# Editing a minibinder against an Mrr domain protein

The target is a type IV restriction endonuclease Mrr domain-containing protein from Bacteroidota.

Target sequence: MLNENNIVSLLAEHLKRNGYKINQALLTHQQGIDIIAESTKHMLYIEAKGETSSKEDSDRYGDPFNNSQIISHVSRAILASMKILHDKPAGSKTKAGIALPDTPPHRDLVEKVFNPIKTLGIKVFFVSDKNVVEQ

Starting 90-residue minibinder: SERIRRALESLLDFLEERRRRNERALDNDEDLDELAAEVADDDDDDDDDDDDDDGGSAAAQRARRRAALRAFFRRNREIIDAFRSFAASL

A model of the two together, with the target as the first chain:
């Protein structure tokens, strides 16, 4: 299972291999945008969510988040992405997205809300220990 | 634009329905305690309230978990309110 720090690390490495410079990659205790990456064409801002807790001293450390938590996490990531896209100056080359574990619960949720996510211009990355798939 | 507003309203309808379902758990102590234990380790909590008070009784732990659950529901309501404010600003 991948916690948020794992998602950030795997996606950052994927973006490096695809021509991005990583300007920022945060750990879960740090505040701010989880990944800020730069290509020759645009800035890319990513909010990441794990499938399990990063709190090593919690009773449920290593257990998967339930569906209520997944909905909460994804909705917060969508909100953050919307704010980034709409707070940037007109004409800026800014992209925003969310990075999620490549698991059935996350894919099923995104499928249910994919049309509005796409209409809002929010990119979706599904991350596993094998690969990253942009949806 | 109107397309963006409709997309936000679609998301809001989905999120409100799920919030209402989750908050119905408050009507049953066993369901409440189960959900409280599950969300106590949530990464998205936005506070400095930590759970490292490990000297408490079982009753104190239950109270902390229920407080964490109320904070979880509060955060979900705040997310929905933020979506509404954003939609209203368009």
């Amino acid at each position: 299972m991948l916690n948020e720090n794992n998602i950030v690390s795997l996606l950052a490495e994927h973006l490096k291999r695809n021509g991005y410079k990583i300007n920022q990659a945060l750990l879960t205790h740090q505040q701010g945008i989880d990944i800020i990456a730069e290509s020759t064409k645009h800035m890319l801002y990513i909010e990441a969510k794990g499938e399990t807790s990063s709190k090593e001293d919690s009773d449920r450390y290593g257990d998967p988040f339930n569906n209520s938590q997944i909905i909460s996490h994804v909705s917060r990531a969508i909100l953050a992405s919307m704010k980034i896209l709409h707070d940037k100056p007109a004409g800026s080359k800014t992209k925003a997205g969310i990075a999620l574990p490549d698991t059935p619960p996350h894919r099923d949720l995104v499928e249910k809300v994919f049309n509005p996510i796409k209409t809002l211009g929010i990119k979706v990355f599904f991350v596993s220990d094998k690969n990253v798939v942009e949806q | 634009s109107e397309r963006i507003r409709r997309a936000l309203e679609s998301l809001l309808d989905f999120l409100e329905e799920r919030r209402r379902r989750n908050e119905r758990a408050l009507d049953n102590d066993e369901d409440l305690d189960e959900l409280a234990a599950e969300v106590a380790d949530d990464d998205d909590d936005d506070d400095d309230d930590d759970d490292d008070d490990d000297g408490g009784s079982a009753a104190a732990q239950r109270a902390r978990r229920r407080a964490a659950l109320r904070a979880f529901f509060r955060r979900n309501r705040e997310i929905i309110d933020a979506f509404r404010s954003f939609a209203a600003s368009l």

The target site has a largely hydrophobic helical face, including Ile71, Ile78, Leu79, Met82, Val113, Pro116 and Leu120, which meets the binder's first and third helices. Beside it, a polar region around target Lys49, Ser53, Lys55 and Arg76 receives the binder's aspartate-rich loop. All structures are modeled, and the effects on binding are estimates untested by experiment.

Each step edits the working design, the best so far.

## Step 1: F72L and F83N

Both edits remove rings from the binder's third helix. Phe72 rests on target Ser68, Gln69 and Ser72, and Phe83 on target Ser75, Ile78, Leu79 and Met82.

The mutant is predicted to be strongly affinity-reducing and is discarded. Leu72 only grazes target Arg76, and Asn83 retains just target Met82. Lost packing at either position could be responsible.

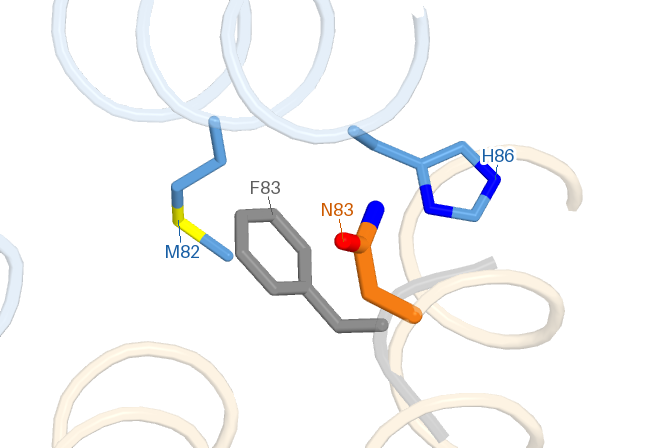
F83N near target Met82 and His86, with the old binder laid onto the new pose (old side chain gray, new orange, target residues blue). Each close-up shows one of several predicted models, with close polar atoms joined by dashes; the text counts only contacts that most of the models share.

## Step 2: R65M and I79A

Binder Arg65 forms a salt bridge with target Asp59, while Ile79 lies against target Ser75 and Arg76.

Under these edits, predicted affinity falls steeply, so the working design stands. The variant cannot be placed reliably. Methionine cannot form the salt bridge and alanine fills less space, and both may matter.

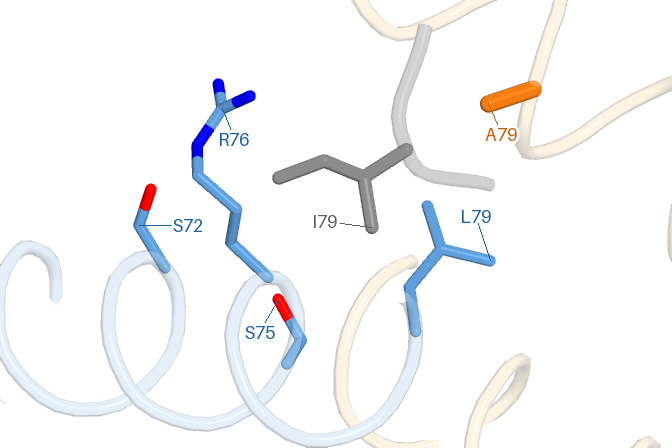
I79A laid onto the earlier pose, near target Ser75, Arg76 and Leu79.

## Step 3: D42F, Q61M and F83N

Binder Asp42 hydrogen-bonds to target His73 and, through its backbone, to target Lys55. Gln61 brushes target Asp59, and Phe83 covers the patch around target Leu79.

Modeled binding is severely impaired, and the edits are dropped. No dependable pose emerges. A ring in polar surroundings and an amide on a hydrophobic patch are both plausible mismatches.

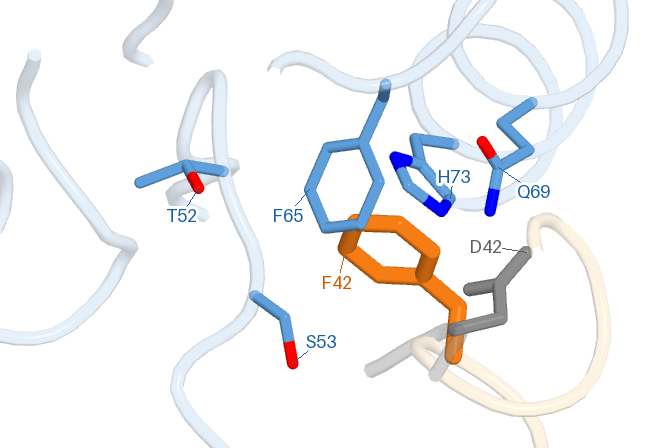
D42F laid onto the earlier pose, near target Ser53, Phe65 and His73.

## Step 4: E38D and F72V

Binder Glu38, in the second helix, touches target Arg60 and hydrogen-bonds to target Asn66 and, by its backbone, Gln69. Binder Phe72 also contacts that glutamine and nearby serines.

The pair is computed to be strongly affinity-reducing and is not kept. Its placement is uncertain, but the shorter side chains may fail to reach their partners.

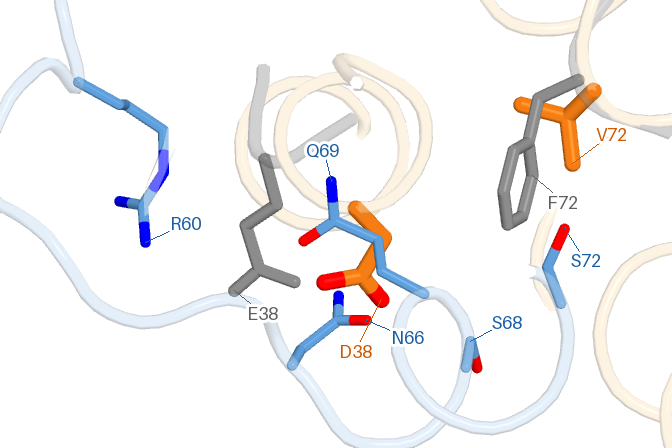
E38D and F72V laid onto the earlier pose, near target Arg60, Asn66 and Gln69.

## Step 5: F83T and F86Y

Binder Phe83 and Phe86, a helical turn apart, share target Met82, and Phe86 also meets target His86.

Expected affinity drops sharply, and both phenylalanines stay. The model settles on no clear pose. Threonine offers less nonpolar surface and tyrosine adds a hydroxyl, either of which could suit this patch poorly.

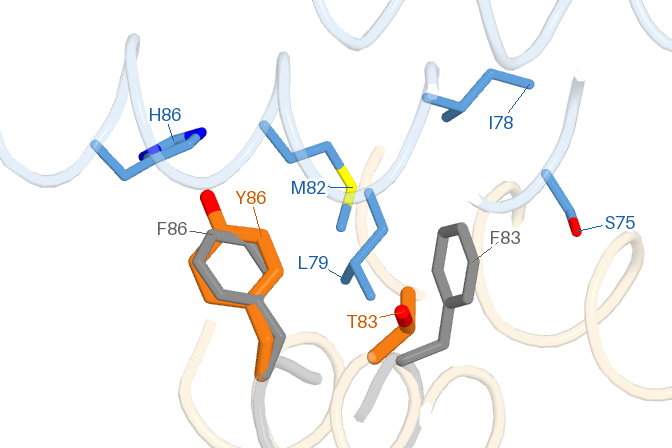
F83T and F86Y laid onto the earlier pose, near target Leu79, Met82 and His86.

## Step 6: R18F, V39I and I79V

Binder Arg18 touches target Ile71 and sits near the like charge of target Lys112. Val39 contacts target Gln69, and Ile79 contacts target Ser75 and Arg76.

Binding is predicted to be greatly impaired, and the set is rejected. Without a trustworthy pose, contacts cannot explain the loss.

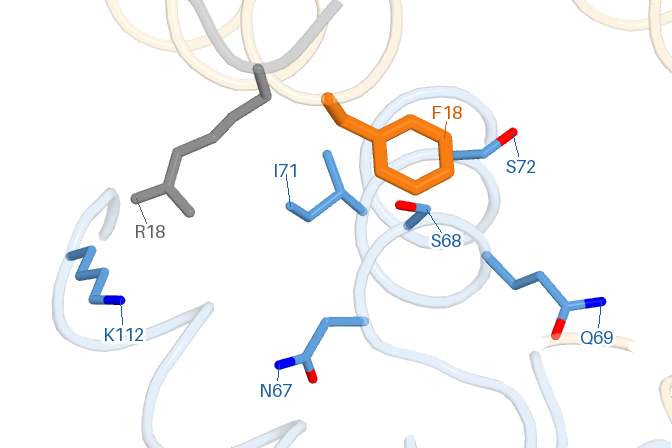
R18F laid onto the earlier pose, near target Ser68, Ile71 and Lys112.

## Step 7: R18F, V39I and F83T

The edits at binder Arg18 and Val39, beside target Ile71 and Gln69, now accompany removal of the ring over target Ile78, Leu79 and Met82.

The prediction classes this mutant as strongly affinity-reducing, and it is set aside. Phe18 meets target Ser68 and Ile71, and Ile39 keeps target Gln69, but Thr83 scarcely reaches target Leu79 and Met82. F83T is the likeliest cause, though it is not isolated.

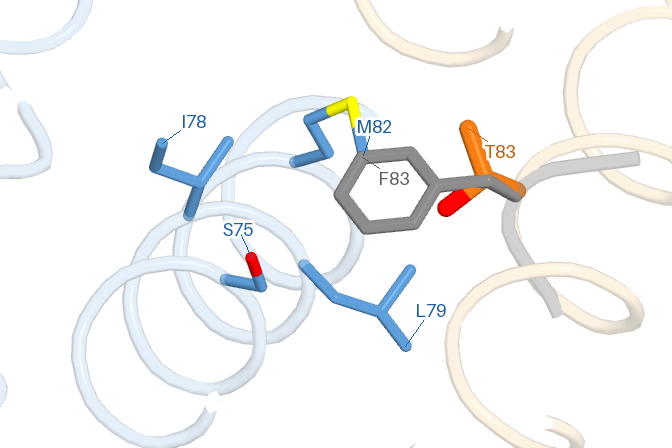
F83T beside target Ser75, Ile78, Leu79 and Met82.

## Step 8: L15D, D45E and F72M

Binder Leu15 lies on target Ser75, Asp45 pairs with target Lys55, and Phe72 covers target Ser68, Gln69 and Ser72.

Computed affinity moves far downward, and nothing is carried forward. No reliable pose results. One possible cost is burying a charge where the leucine sat.

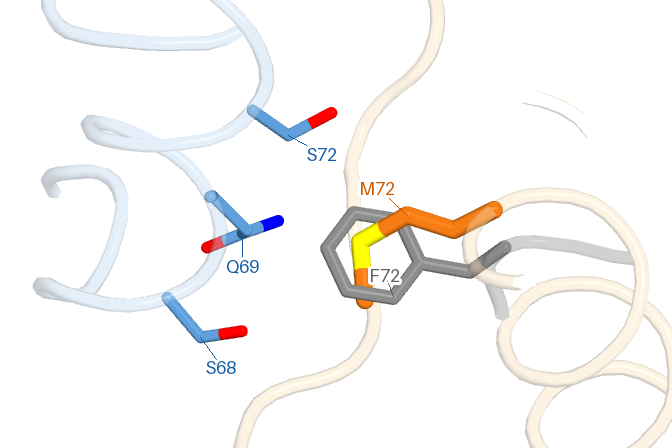
F72M beside target Ser68, Gln69 and Ser72.

## Step 9: V39I, I79L and F83M

All three binder positions remain hydrophobic. Val39 contacts target Gln69, while Ile79 and Phe83 follow the target helix from Ser75 to Met82.

Predicted binding is impaired, so the working design is unchanged. Ile39 keeps its partner and binder Leu79 adds target Leu79, but Met83 holds only that same target leucine. Hydrophobicity alone may not replace the ring's breadth.

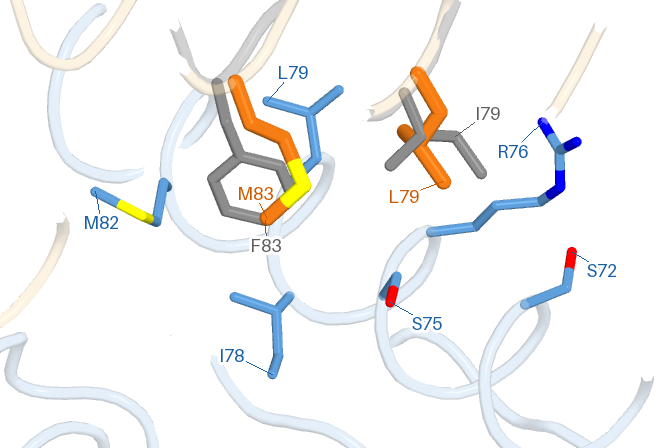
F83M and I79L beside target Ser75, Arg76, Leu79 and Met82.

## Step 10: L8M and D41H

Binder Leu8 contacts target Met82 and Leu120. Asp41 nestles among target Ser53, Ser58 and Arg60, with a backbone hydrogen bond to the first.

The mutant is modeled as affinity-reducing and is discarded. Met8 keeps both partners. His41 keeps the backbone bond but packs only against target Ser58, suggesting a poorer fit in the loop.

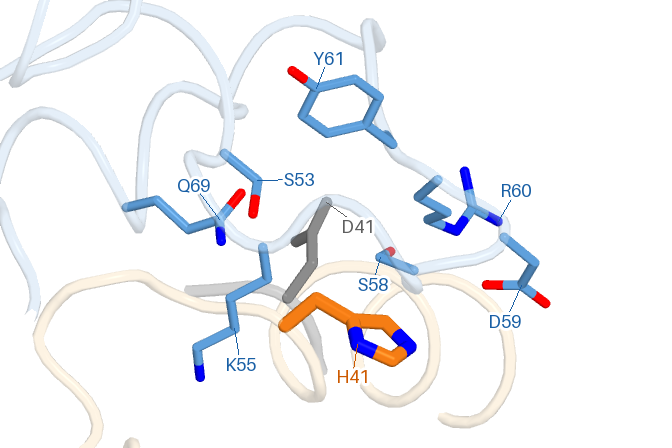
D41H beside target Ser53, Ser58 and Arg60.

## Step 11: R18F and D46P

Binder Arg18 sits against target Ile71, near target Lys112. Asp46, in the binder's loop, has no lasting target contact.

Under these edits, predicted affinity moves upward, and the variant becomes the working design. Phe18 covers target Ser68 and Ile71, and binder Phe14 now reaches that isoleucine too. Better packing and relief of charge repulsion are plausible reasons. Pro46 makes no steady contact but could stiffen the loop, so neither edit earns sole credit.

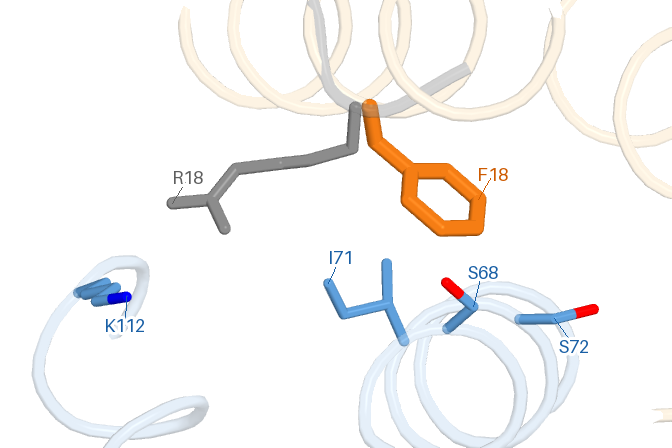
R18F beside target Ser68, Ile71 and Lys112.

## Step 12: L11Y and A40R

Binder Leu11 rests on target Val113 and Pro116, while Ala40 has no consistent partner.

Binding is expected to be impaired, and neither edit stays. Tyr11 adds target Ile78 and a hydrogen bond to target Ser75, and Arg40 forms a salt bridge with target Asp59. However, binder Phe14, Leu15 and Val39 lose target Lys112, Ser75 and Gln69, respectively. The larger side chains may displace their neighbors.

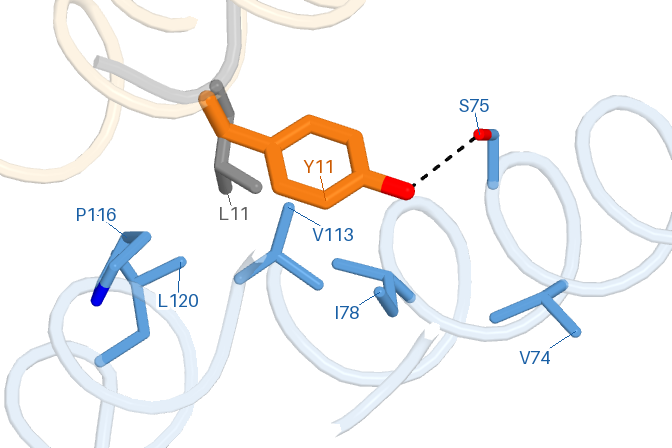
L11Y beside target Ser75, Ile78, Val113 and Pro116.

## Step 13: R19S and D41G

Binder Arg19 has no steady target contact. Asp41 now touches target Ser53 and Arg60 and hydrogen-bonds to target Gln69 and, by its backbone, Ser53.

The pair is predicted to be strongly affinity-reducing and is dropped. Ser19 stays unengaged, and Gly41 keeps only the backbone bond. Binder Glu38 and Asp43 lose hydrogen bonds to target Asn66 and Ser53, perhaps because glycine loosens the loop.

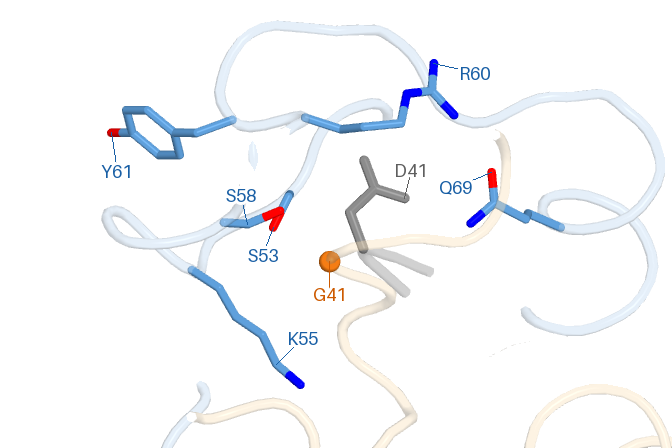
D41G beside target Ser53, Arg60 and Gln69.

## Step 14: A7G and D43E

Binder Ala7 fits against target Pro116, Thr119 and Leu120. Asp43 hydrogen-bonds to target Ser53 and Ser54 and touches target Phe65.

Modeled affinity falls a long way, leaving the working design in place. Gly7 makes only glancing contact. Glu43 keeps target Ser54 but leaves target Ser53 and Phe65, and lies near the negative charge of target Glu4. A weakened helix and an overlong acidic side chain could both contribute.

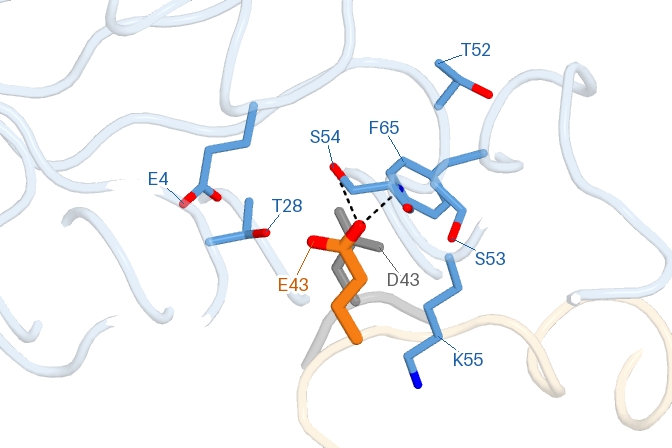
D43E beside target Glu4, Ser53, Ser54 and Phe65.

## Step 15: A7L, F18L and F83P

Binder Ala7 faces target Pro116, Thr119 and Leu120. Phe18 covers target Ser68 and Ile71, and Phe83 covers target Ile78, Leu79 and Met82.

Computed binding is severely impaired, and the set is rejected. The variant finds no convincing pose. Proline probably disrupts the third helix, and Leu7 may crowd a tight space.

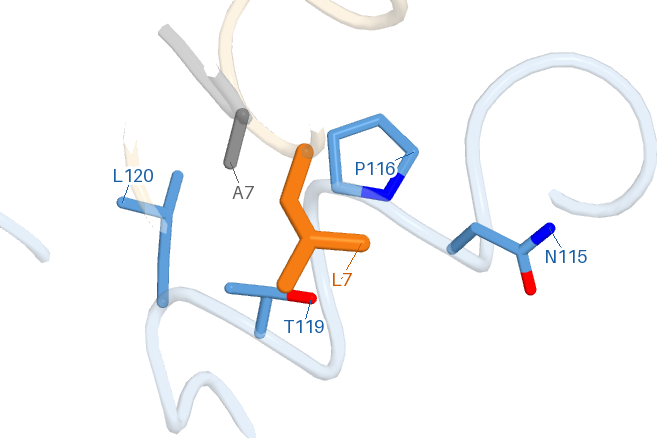
A7L laid onto the earlier pose, near target Pro116, Thr119 and Leu120.

## Step 16: S10E, V39I and A82G

Binder Ser10, Val39 and Ala82 touch target Pro116, Gln69 and Leu79, respectively.

The mutant is predicted to be affinity-enhancing and becomes the working design. Glu10 and Ile39 keep the same partners, while Gly82 hardly reaches its own. Binder Asp41 gains a hydrogen bond to the backbone of target Asp59 but also nears its charge, and binder Ile4 loses its packing. These mixed changes do not clearly explain the gain.

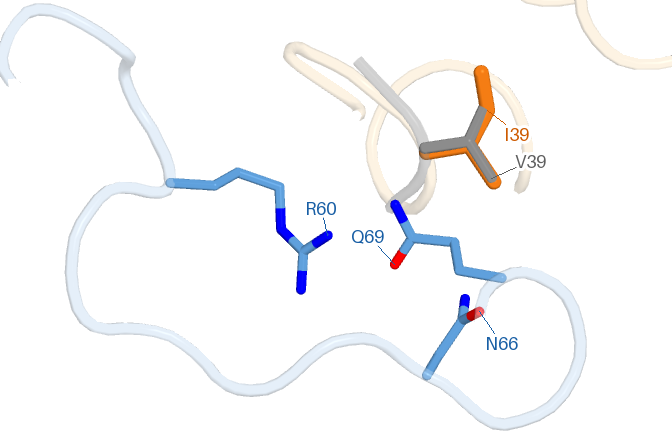
V39I beside target Arg60, Asn66 and Gln69.

## Step 17: D41G and F86Y

Binder Asp41 now touches target Ser58 and bonds to the backbone of target Asp59. Phe86 rests on target Met82 and His86.

Predicted affinity moves sharply downward, and the edits are discarded. The pose shifts, and neither new residue holds a steady contact. Binder Phe14 also loses target Ile71 and Lys112. Either edit may release an anchor.

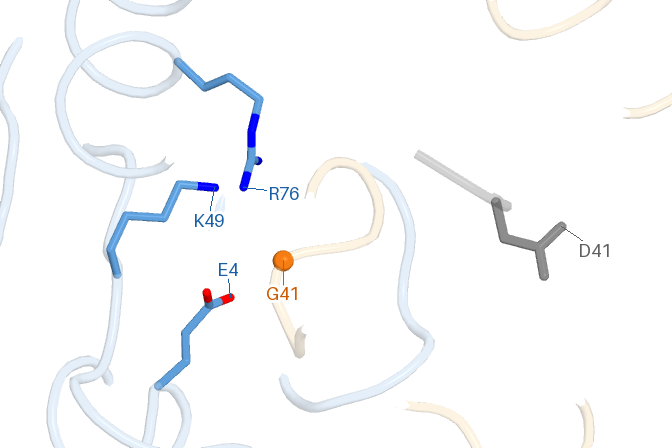
D41G with target Glu4, Lys49 and Arg76, the old binder laid onto the new pose.

## The design with S10E, R18F, V39I, D46P and A82G

The best design combines the edits of steps 11 and 16. It is predicted to bind better than the start, with a confidently modeled interface.

Final sequence: SERIRRALEELLDFLEEFRRRNERALDNDEDLDELAAEIADDDDDPDDDDDDDDGGSAAAQRARRRAALRAFFRRNREIIDGFRSFAASL

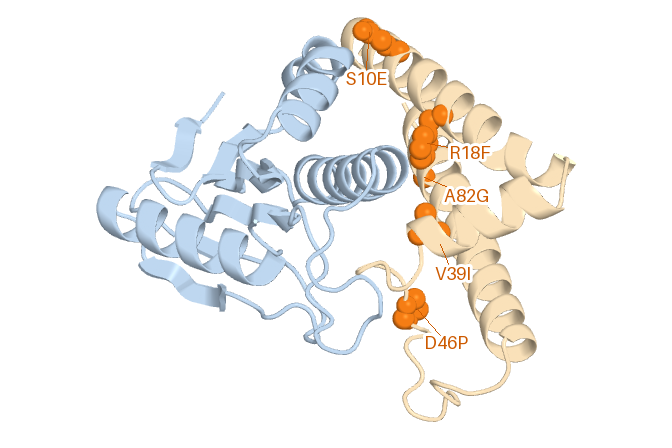
The final complex, with the target pale blue, the binder pale orange and side chains that differ from the start as orange spheres.

## What this target wants from a binder

Because edits always come in groups, preferences at single positions are inferences. On the helical face, the predictions favor broad nonpolar side chains: binder Phe83 and Phe86 around target Met82, Phe72 over target Gln69, and Ile79 against target Ser75 and Arg76. Every variant replacing one of these fares worse. In the binder's first helix, they favor small Ala7 and aliphatic Leu11 by target Pro116, with Phe14 and Phe18 around target Ile71.

In the polar region, they favor short acidic side chains at binder positions 41 to 44. These supply hydrogen bonds and, through Asp44, salt bridges to target Lys49 and Arg76. Binder Arg65 complements target Asp59.

The predictions argue against shrinking the binder's aromatic anchors or making them polar, against glycine or histidine at binder position 41, and probably against positive charge near target Lys112. Extra contacts appear not to help when they cost neighboring residues their own.